Substitutions in an antibody Fv against an HTH arsR-type domain-containing protein

Target sequence: MSSFDIDKLDDVIHSRLRLGIMTLLADSEAETFNALKEALKATQGNLSIQLRKLEEAGYVSIDKQIVSRKTLTTARLTPEGRKAFDAYLEALYSMVGRKPD

Starting Fv, numbered sequentially along each chain: VH: DVQLQESGPSLVKPSQTLSLTCSVTGDSIEYYRLSWIRKFPGNRLEYMGYVGYKGRKFYNPSLKSRISITRDTSKNQYYLDLNSVTTEDTATYYCANASGDYWGQGTLVTVSA VL: DIVLTQSPATLSVTPGNSVSLSCRASQSISDYLHWYQQKSHESPRLLIKFASELVSGIPSRFSGSGSGTDFTLSINSVETEDFGMYFCQQVLEQPNTFGGGTKLEIK

A model of the two together, with the target as the first chain:
């Protein structure tokens, strides 16, 4: 009956917080760390860990700049991250049997 | 801080397999994507491929029948195997992380009889 | 594969002068272009991400511009430590190809 492949559901993306990060970045060119933290209602420590996992997987790019002795961190989706997110969504829709319009 | 270092033989005979290791210190490689890149004499750079989370891979089509890139998370290492080498495979070989801000020092591999 | 053509192949400059290095892509890559510097006997050093984002720790005399197919790396007031090879890399699609390089040398 089901034709979905569970291994195509990307575990780097399949996490409540990491899926949220990927979703927000797919809609924008870049987001600051604080914007992501507020939108996802995440703690600073947990968000930092999850962003790093996405960065080392090659799905997001993190830019850190020092402005007035404070770090400004921004994230953006890489082309490989966008492709992985699209594939994740396709796998998820195949599993649940429908696509949004 | 994260450090990458290539290791392996500096001289390989034609038709043999070139085998290199990239050792990573300063972090666990479980979620990492690591690339192999080589630089030929004359300064041409070639992206060879990567291995990432759960061993997911990409190989440059120009090398696809000859290349294997693997990893061992328990040893925090990545491996490059290039089969059936010729003198045209003489190059400096680098490993690099996904963002491109960490590179190993590079290792020169000469393919010669 | 996306071909990146760098020009000139060699650029001779007196320290203190400013230069621009060109990278042209065979098809649009939006802003998915990185710039690297490589000095003799060293590994490549990432200078610029996504056409214009200066990497932390890189001197502000380096800047990048362009999108689509035409990209420029600018070095304002070249210093003696800037001599070496410069490469562009497209990061839009695999394989992430490199340009042929521009050698920056002392005049």
């Amino acid at each position: 009956m089901s034709s979905f492949d569970i291994d195509k559901l990307d575990d780097v993306i399949h996490s409540r917080l990491r899926l949220g990060i990927m979703t927000l970045l797919a809609d924008s060119e870049a987001e600051t760390f604080n914007a992501l933290k507020e939108a996802l209602k995440a703690t600073q420590g947990n968000l930092s860990i999850q962003l790093r996992k996405l960065e080392e997987a090659g799905y997001v790019s993190i830019d850190k700049q020092i402005v007035s002795r404070k770090t400004l961190t921004t994230a953006r989706l890489t082309p490989e991250g966008r492709k992985a997110f699209d594939a994740y969504l396709e796998a998820l829709y195949s599993m649940v049997g429908r696509k949004p319009d | 801080d994260v450090q990458l270092q290539e290791s392996g033989p500096s001289l390989v005979k034609p038709s043999q397999t070139l085998s290199l290791t990239c050792s990573v210190t300063g972090d666990s490689i479980e979620y990492y994507r690591l690339s192999w890149i080589r630089k030929f004499p004359g300064n041409r750079l070639e992206y060879m491929g990567y291995v990432g989370y759960k061993g997911r891979k990409f190989y440059n089509p120009s090398l696809k029948s000859r290349i294997s890139i693997t990893r061992d998370t328990s040893k925090n290492q990545y491996y490059l195997d290039l089969n059936s080498v010729t003198t045209e495979d003489t190059a400096t070989y680098y490993c690099a992380n996904a963002s491109g801000d960490y590179w190993g020092q590079g290792t020169l591999v000469t393919v010669s009889a | 594969d996306i071909v990146l053509t760098q020009s000139p192949a060699t650029l001779s400059v007196t320290p203190g002068n400013s230069v621009s290095l060109s990278c042209r892509a065979s098809q649009s890559i939006s802003d998915y272009l990185h710039w690297y510097q490589q000095k003799s006997h060293e590994s490549p050093r990432l200078l610029i991400k996504f056409a214009s984002e200066l990497v932390s720790g890189i001197p502000s005399r380096f800047s990048g511009s362009g999108s689509g197919t035409d990209f420029t790396l600018s070095i304002n007031s070249v210093e003696t430590e800037d001599f070496g090879m410069y490469f562009c890399q497209q990061v839009l699609e695999q394989p992430n190809t490199f340009g042929g390089g521009t050698k920056l040398e002392i005049k």

All structures and binding effects here are model predictions, and experiments might show otherwise.

1. Adding heavy Lys54Tyr/light Val91Tyr was predicted to make binding much weaker. Heavy Lys54, in CDR-H2, had formed a salt bridge with target Asp11, while light Val91 only grazed target Pro79. The variant could not be placed reliably. Lost charge pairing or added bulk may have been responsible, and the starting design remained the running best.

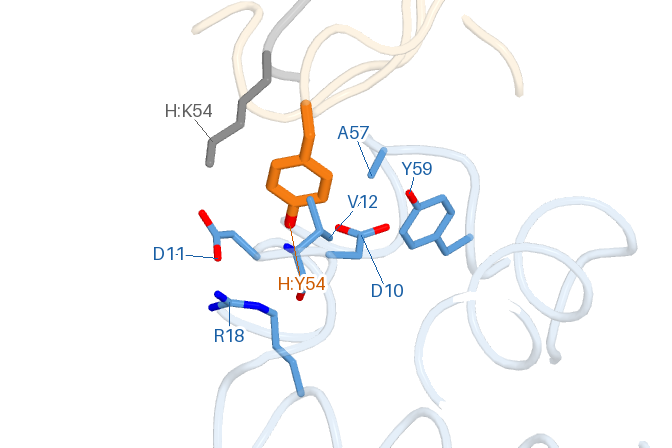
Heavy Lys54Tyr laid onto the earlier pose near target Asp10, Asp11 and Val12, with the old side chain gray, the new one orange and target residues blue. Here and below, any dashes link polar atoms that lie close in one sampled model; the text counts only contacts that most of the models share.

2. In the presence of light Tyr32Met/Glu53Asp, modelled binding appeared greatly diminished. Light Tyr32 had rested against target Pro79, and light Glu53 had paired with target Arg76 while lying near the like-charged target Asp63. No dependable pose emerged. Methionine lacks a ring to lay against proline, and the shorter aspartate may have fallen short of the arginine.

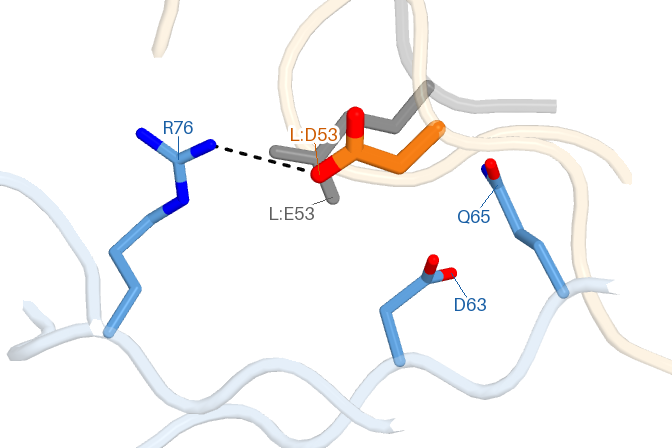
Light Glu53Asp with target Asp63, Gln65 and Arg76.

3. With heavy Arg33Phe/light Glu53Lys/Val91Ser/Gln94His installed, the Fv was predicted to be a far inferior binder, with no settled pose. Heavy Arg33, in CDR-H1, had made a salt bridge with target Glu80, which light Gln94 also hydrogen-bonded. Phenylalanine cannot pair with an acid, and lysine reversed the light-chain charge facing target Arg76, but no single cause was isolated.

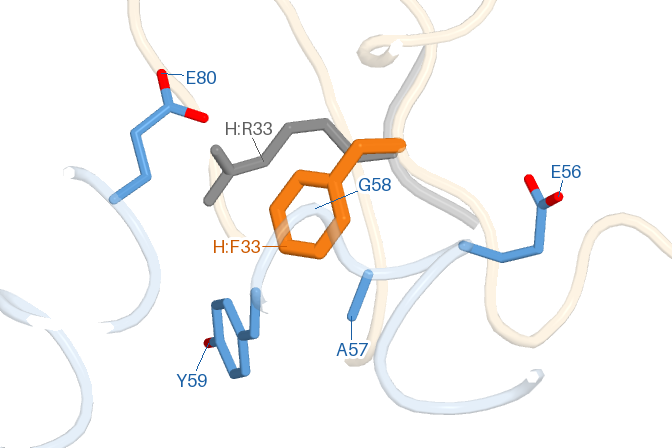
Heavy Arg33Phe laid onto the earlier pose near target Glu56, Ala57 and Glu80.

4. The modelled interaction of the heavy Tyr31Met/light Glu53Ile variant gained strength over the running best, and both substitutions were carried forward. Heavy Met31 kept the tyrosine's contacts with target Val12 and Lys53 and added Arg18, though a backbone bond to target Ala57 disappeared. Light Ile53 gave up the bridge to target Arg76 and lay against target Asp63, which now paired with light Lys49. Removing an acid beside an acid plausibly helped.

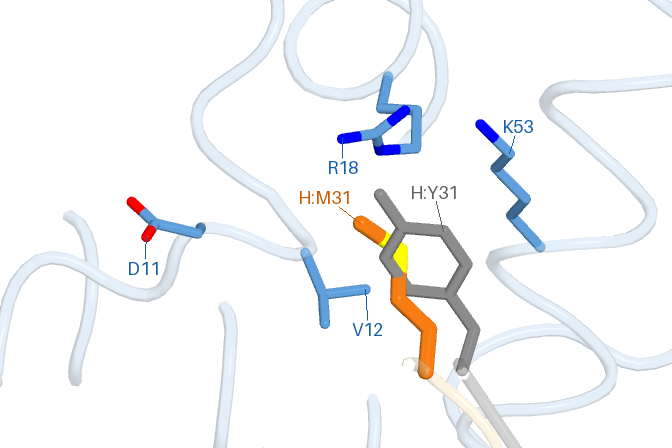
Heavy Tyr31Met with target Val12, Arg18 and Lys53.

5. Heavy Asp27Ser/Tyr53Leu/Asn97Val/light Asp31Ser, compared with the running best, was predicted to reduce affinity sharply. Heavy Asp27 and light Asp31 had formed salt bridges with target Arg52 and Arg76, respectively. Heavy Tyr53 had hydrogen-bonded to target Asp11, and heavy Asn97 to target Glu56. Stripping away these polar groups together may explain why no reliable pose was found.

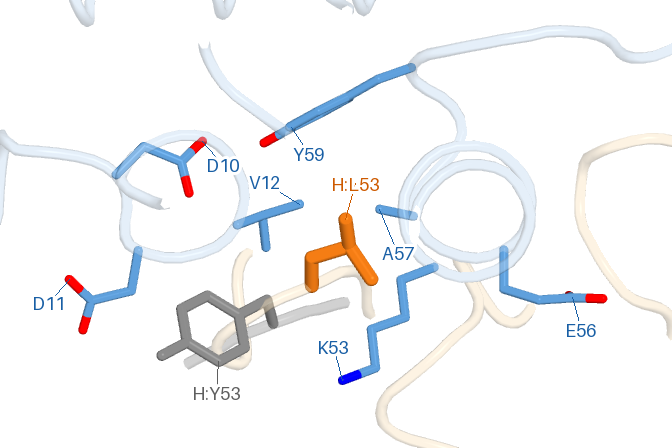
Heavy Tyr53Leu laid onto the earlier pose near target Asp10, Asp11 and Val12.

6. Adding heavy Asp27Tyr/Tyr53Arg was expected to weaken binding greatly, and the pose was uncertain. The first substitution removed the acid facing target Arg52. Arginine might seem suited to target Asp11, but heavy Tyr53 had also covered target Val12, a nonpolar surface that a ring may fit better.

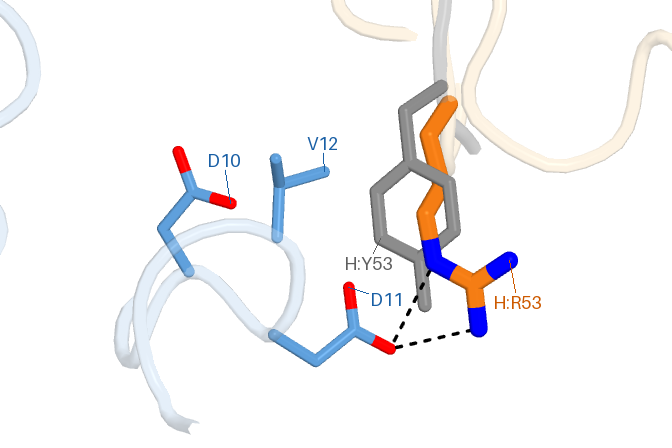
Heavy Tyr53Arg with target Asp10, Asp11 and Val12.

7. In the presence of heavy Arg33Lys/Tyr53Met/light Asp31Ser/Tyr32Thr, predicted binding fell steeply and the Fv found no convincing position. Lysine preserved the charge that had faced target Glu80, but not arginine's reach or forked hydrogen-bonding group. The rings against target Val12 and Pro79 and the acid paired with target Arg76 were also gone, so the cause remained open.

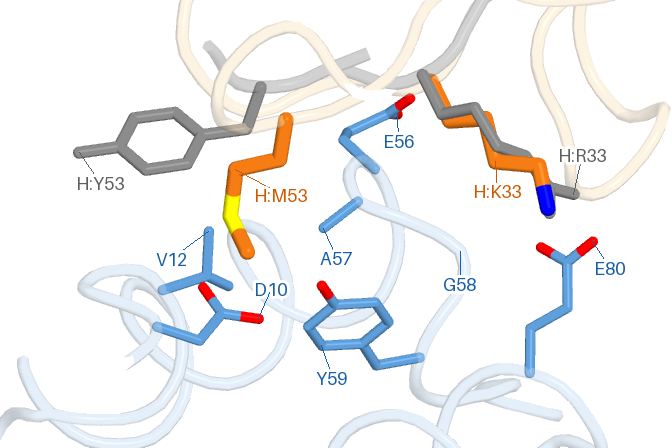
Heavy Arg33Lys/Tyr53Met laid onto the earlier pose near target Val12, Glu56 and Glu80.

8. With heavy Arg56Glu/light Ser30Lys installed, the Fv was predicted to be a superior binder and became the running best. Heavy Arg56 had paired with target Asp10, whereas the glutamate merely brushed target Tyr59. Neither residue at light position 30 made a lasting contact. The heavy Lys54 bridge to target Asp11 and the light Leu92 packing against target Pro79 were lost too, so the contacts did not explain the gain.

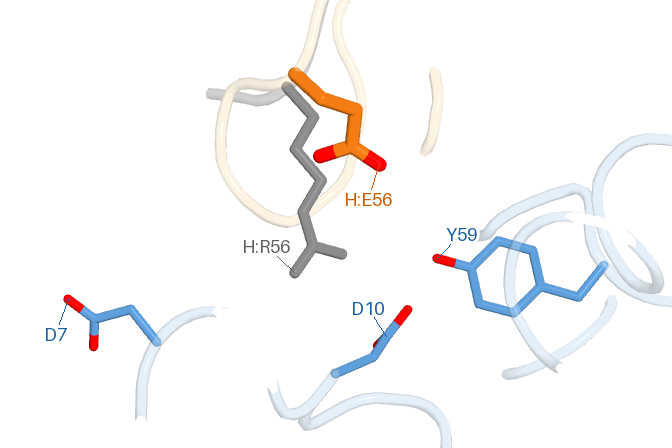
Heavy Arg56Glu with target Asp7, Asp10 and Tyr59.

9. The computed interaction of the heavy Met31Tyr/Tyr32Leu/Gly52His/Tyr53His variant gained strength over the running best, and all four substitutions were kept. Where glycine had made no steady contact, heavy His52 lay against target Ala57 and Tyr59, hydrogen-bonding to the former's backbone and to the latter. Heavy His53 still engaged target Asp11 and Val12, and the restored heavy Tyr31 hydrogen-bonded to target Arg18. Heavy Leu32 largely withdrew from target Glu56, which gained bonds from the backbone of heavy Ile29, Glu30 and Tyr31. Heavy Lys54 regained its salt bridge. Together these gains apparently outweighed the lost bonds to target Arg52 and between heavy Asn97 and target Glu56.

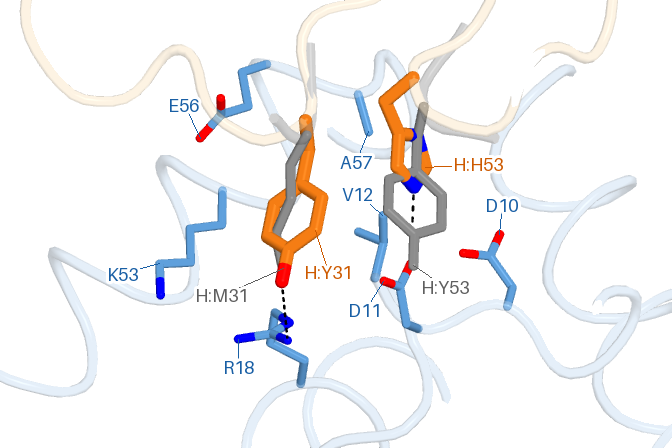
Heavy Met31Tyr/Tyr53His with target Asp11, Val12, Arg18, Lys53 and Glu56.

10. Heavy Tyr50Leu/light Ile53Leu, compared with the running best, was predicted to cut affinity severely and gave no trustworthy pose. Heavy Tyr50 had only skimmed target Glu80, and light Ile53 had rested against target Asp63. These modest contacts did not account for so large a loss.

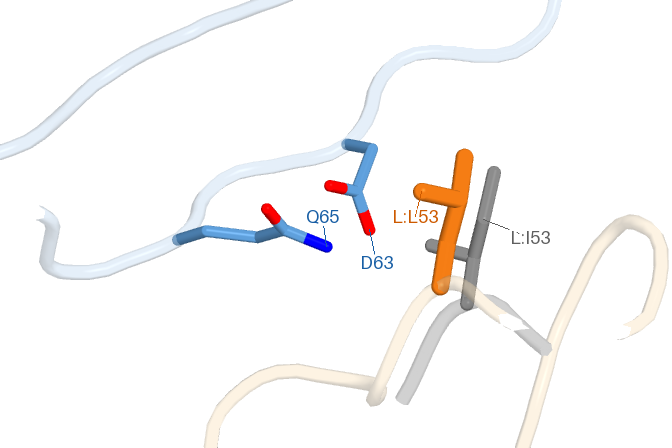
Light Ile53Leu with target Asp63 and Gln65.

11. Adding heavy Ile29Pro/Leu32Val/light Ile53Glu/Leu92Ile was predicted to make binding far weaker. Heavy Val32 contacted target Glu56, but the backbone bonds to that residue from heavy positions 29 to 31 vanished. Proline, which has no amide hydrogen, may have disrupted them. Light Glu53 recovered the bridge to target Arg76 along with the like-charge approach to target Asp63, while light Ile92 remained marginal.

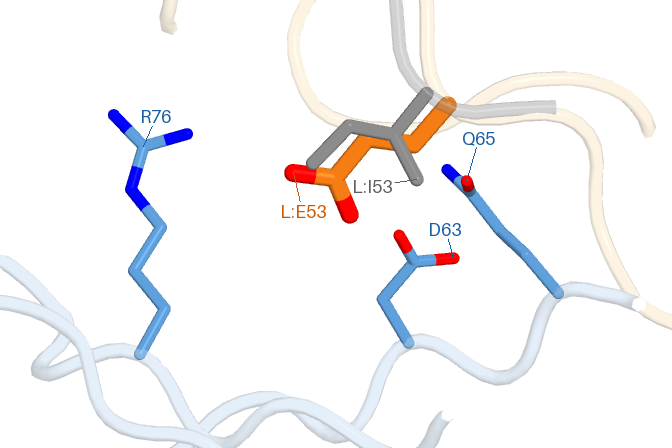
Light Ile53Glu with target Asp63, Gln65 and Arg76.

12. In the presence of heavy Ala98His/light Asp31Val/Phe50Tyr/Ile53Lys, modelled binding appeared much diminished. Heavy His98 reached target Gly58 and Glu80, and light Tyr50 kept the phenylalanine's contacts with target Ser61 and Arg76. However, that arginine lost its partner, light Asp31, and faced the positive light Lys53, a likely penalty. Heavy Glu30 and His52 also lost bonds to target Glu56 and Ala57, respectively.

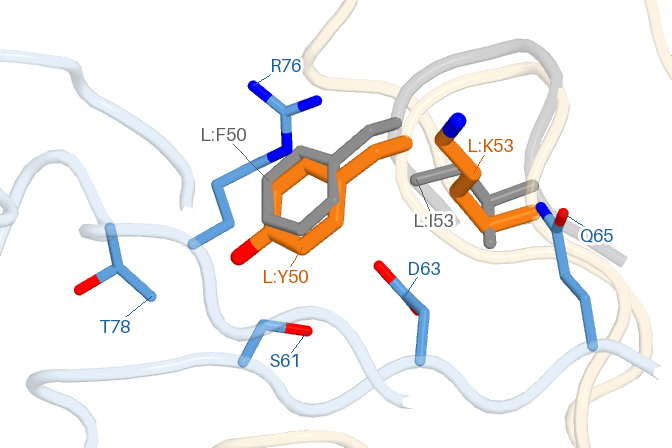
Light Phe50Tyr/Ile53Lys with target Ser61, Asp63 and Arg76.

13. With heavy Tyr31Asp/Leu32Met/Arg33Leu/light Leu92Lys installed, the Fv was expected to be an inferior binder. Heavy Asp31 still touched target Val12 but lost the tyrosine's other contacts and sat near the like-charged target Asp11. Heavy Leu33 kept its backbone bond to target Glu56 but could not bridge to Glu80. Heavy Met32 met target Glu56 as the bonds from heavy Ile29 and Glu30 disappeared, and light Lys92 stayed peripheral. A new bridge from heavy Glu56 to target Lys83 evidently did not compensate.

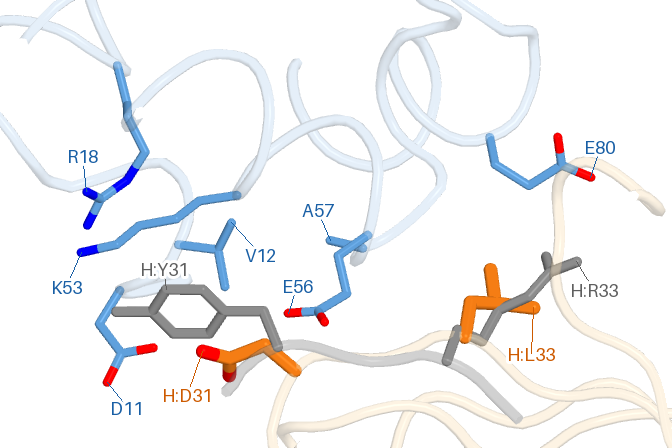
Heavy Tyr31Asp/Arg33Leu with target Asp11, Val12, Glu56 and Glu80.

14. The predicted interaction of the heavy Arg33Ser/light Phe50Leu variant lost much strength against the running best, leaving the pose unresolved. Serine could not replace the salt bridge to target Glu80, and leucine lacked the flat face that had covered target Ser61 and Arg76. Either loss could have mattered.

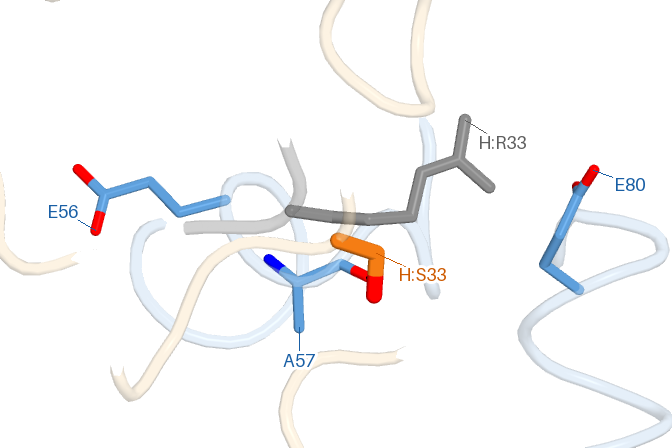
Heavy Arg33Ser with target Glu56, Ala57 and Glu80.

15. Heavy Arg33Tyr/His52Thr, compared with the running best, was predicted to reduce affinity greatly. Heavy Tyr33 lay against target Ala57, Gly58 and Glu80 without a salt bridge, and heavy Thr52 lost the histidine's hold on target Ala57 and Tyr59. The bonds from heavy positions 29 to 31 to target Glu56 also went. Heavy Asp27 paired with target Arg52 again, apparently to little benefit.

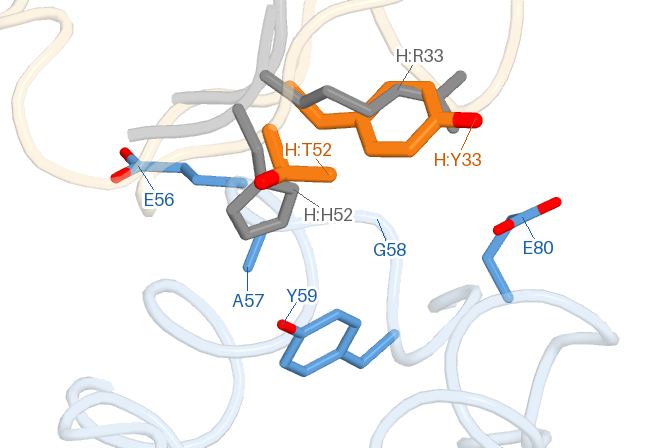
Heavy Arg33Tyr/His52Thr with target Ala57, Tyr59 and Glu80.

16. Adding heavy Tyr31Phe/Leu32Phe/Tyr50Lys/light Ser56Gly was predicted to make binding weaker. Heavy Phe31 kept much of the tyrosine's packing but had no hydroxyl for target Arg18. Heavy Phe32 pressed against target Glu56, which lost its bonds from heavy positions 29 to 31, suggesting a shifted loop. Heavy Lys50 gained a bridge to target Glu80, heavy His52 lost its bond to target Ala57, and light Gly56 dropped a faint contact with target Lys64.

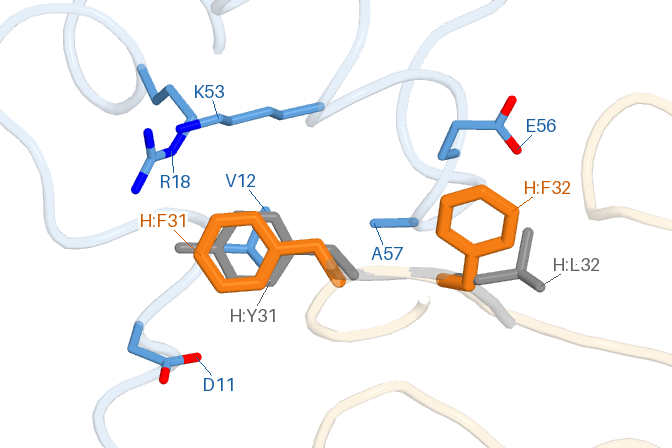
Heavy Tyr31Phe/Leu32Phe with target Val12, Arg18, Lys53 and Glu56.

Variant 9 was the overall best, with a confidently modelled interface and far better predicted binding than the start. It carried heavy Tyr32Leu/Gly52His/Tyr53His/Arg56Glu/light Ser30Lys/Glu53Ile.

Final sequence: VH: DVQLQESGPSLVKPSQTLSLTCSVTGDSIEYLRLSWIRKFPGNRLEYMGYVHHKGEKFYNPSLKSRISITRDTSKNQYYLDLNSVTTEDTATYYCANASGDYWGQGTLVTVSA VL: DIVLTQSPATLSVTPGNSVSLSCRASQSIKDYLHWYQQKSHESPRLLIKFASILVSGIPSRFSGSGSGTDFTLSINSVETEDFGMYFCQQVLEQPNTFGGGTKLEIK

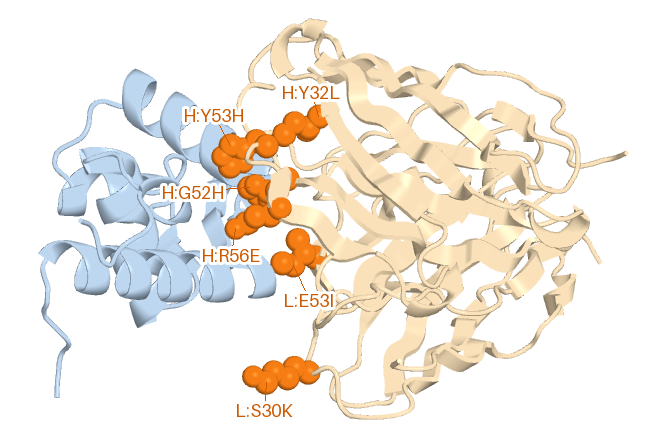
The whole final complex, with the target pale blue, the binder pale orange and side chains that differ from the start as orange spheres.

The predictions favored the following features, although substitutions always came in groups and individual roles are inferred. In CDR-H1, the backbone of heavy positions 29 to 31 bonded to target Glu56, heavy Tyr31 spanned target Val12, Arg18 and Lys53, and heavy Arg33 paired with target Glu80. In CDR-H2, heavy His52 met target Ala57 and Tyr59, while a polar ring at heavy 53 and lysine at heavy 54 served target Asp11.

On the light chain, the favored arrangement placed Asp31 and aromatic Phe50 against target Arg76, Tyr32 against target Pro79, and Lys49 with an uncharged Ile53 beside target Asp63. The predictions disfavored variants that replaced heavy Arg33, removed light Asp31, put proline at heavy 29 or an acid at heavy 31, or placed either charge at light 53, between target Asp63 and Arg76.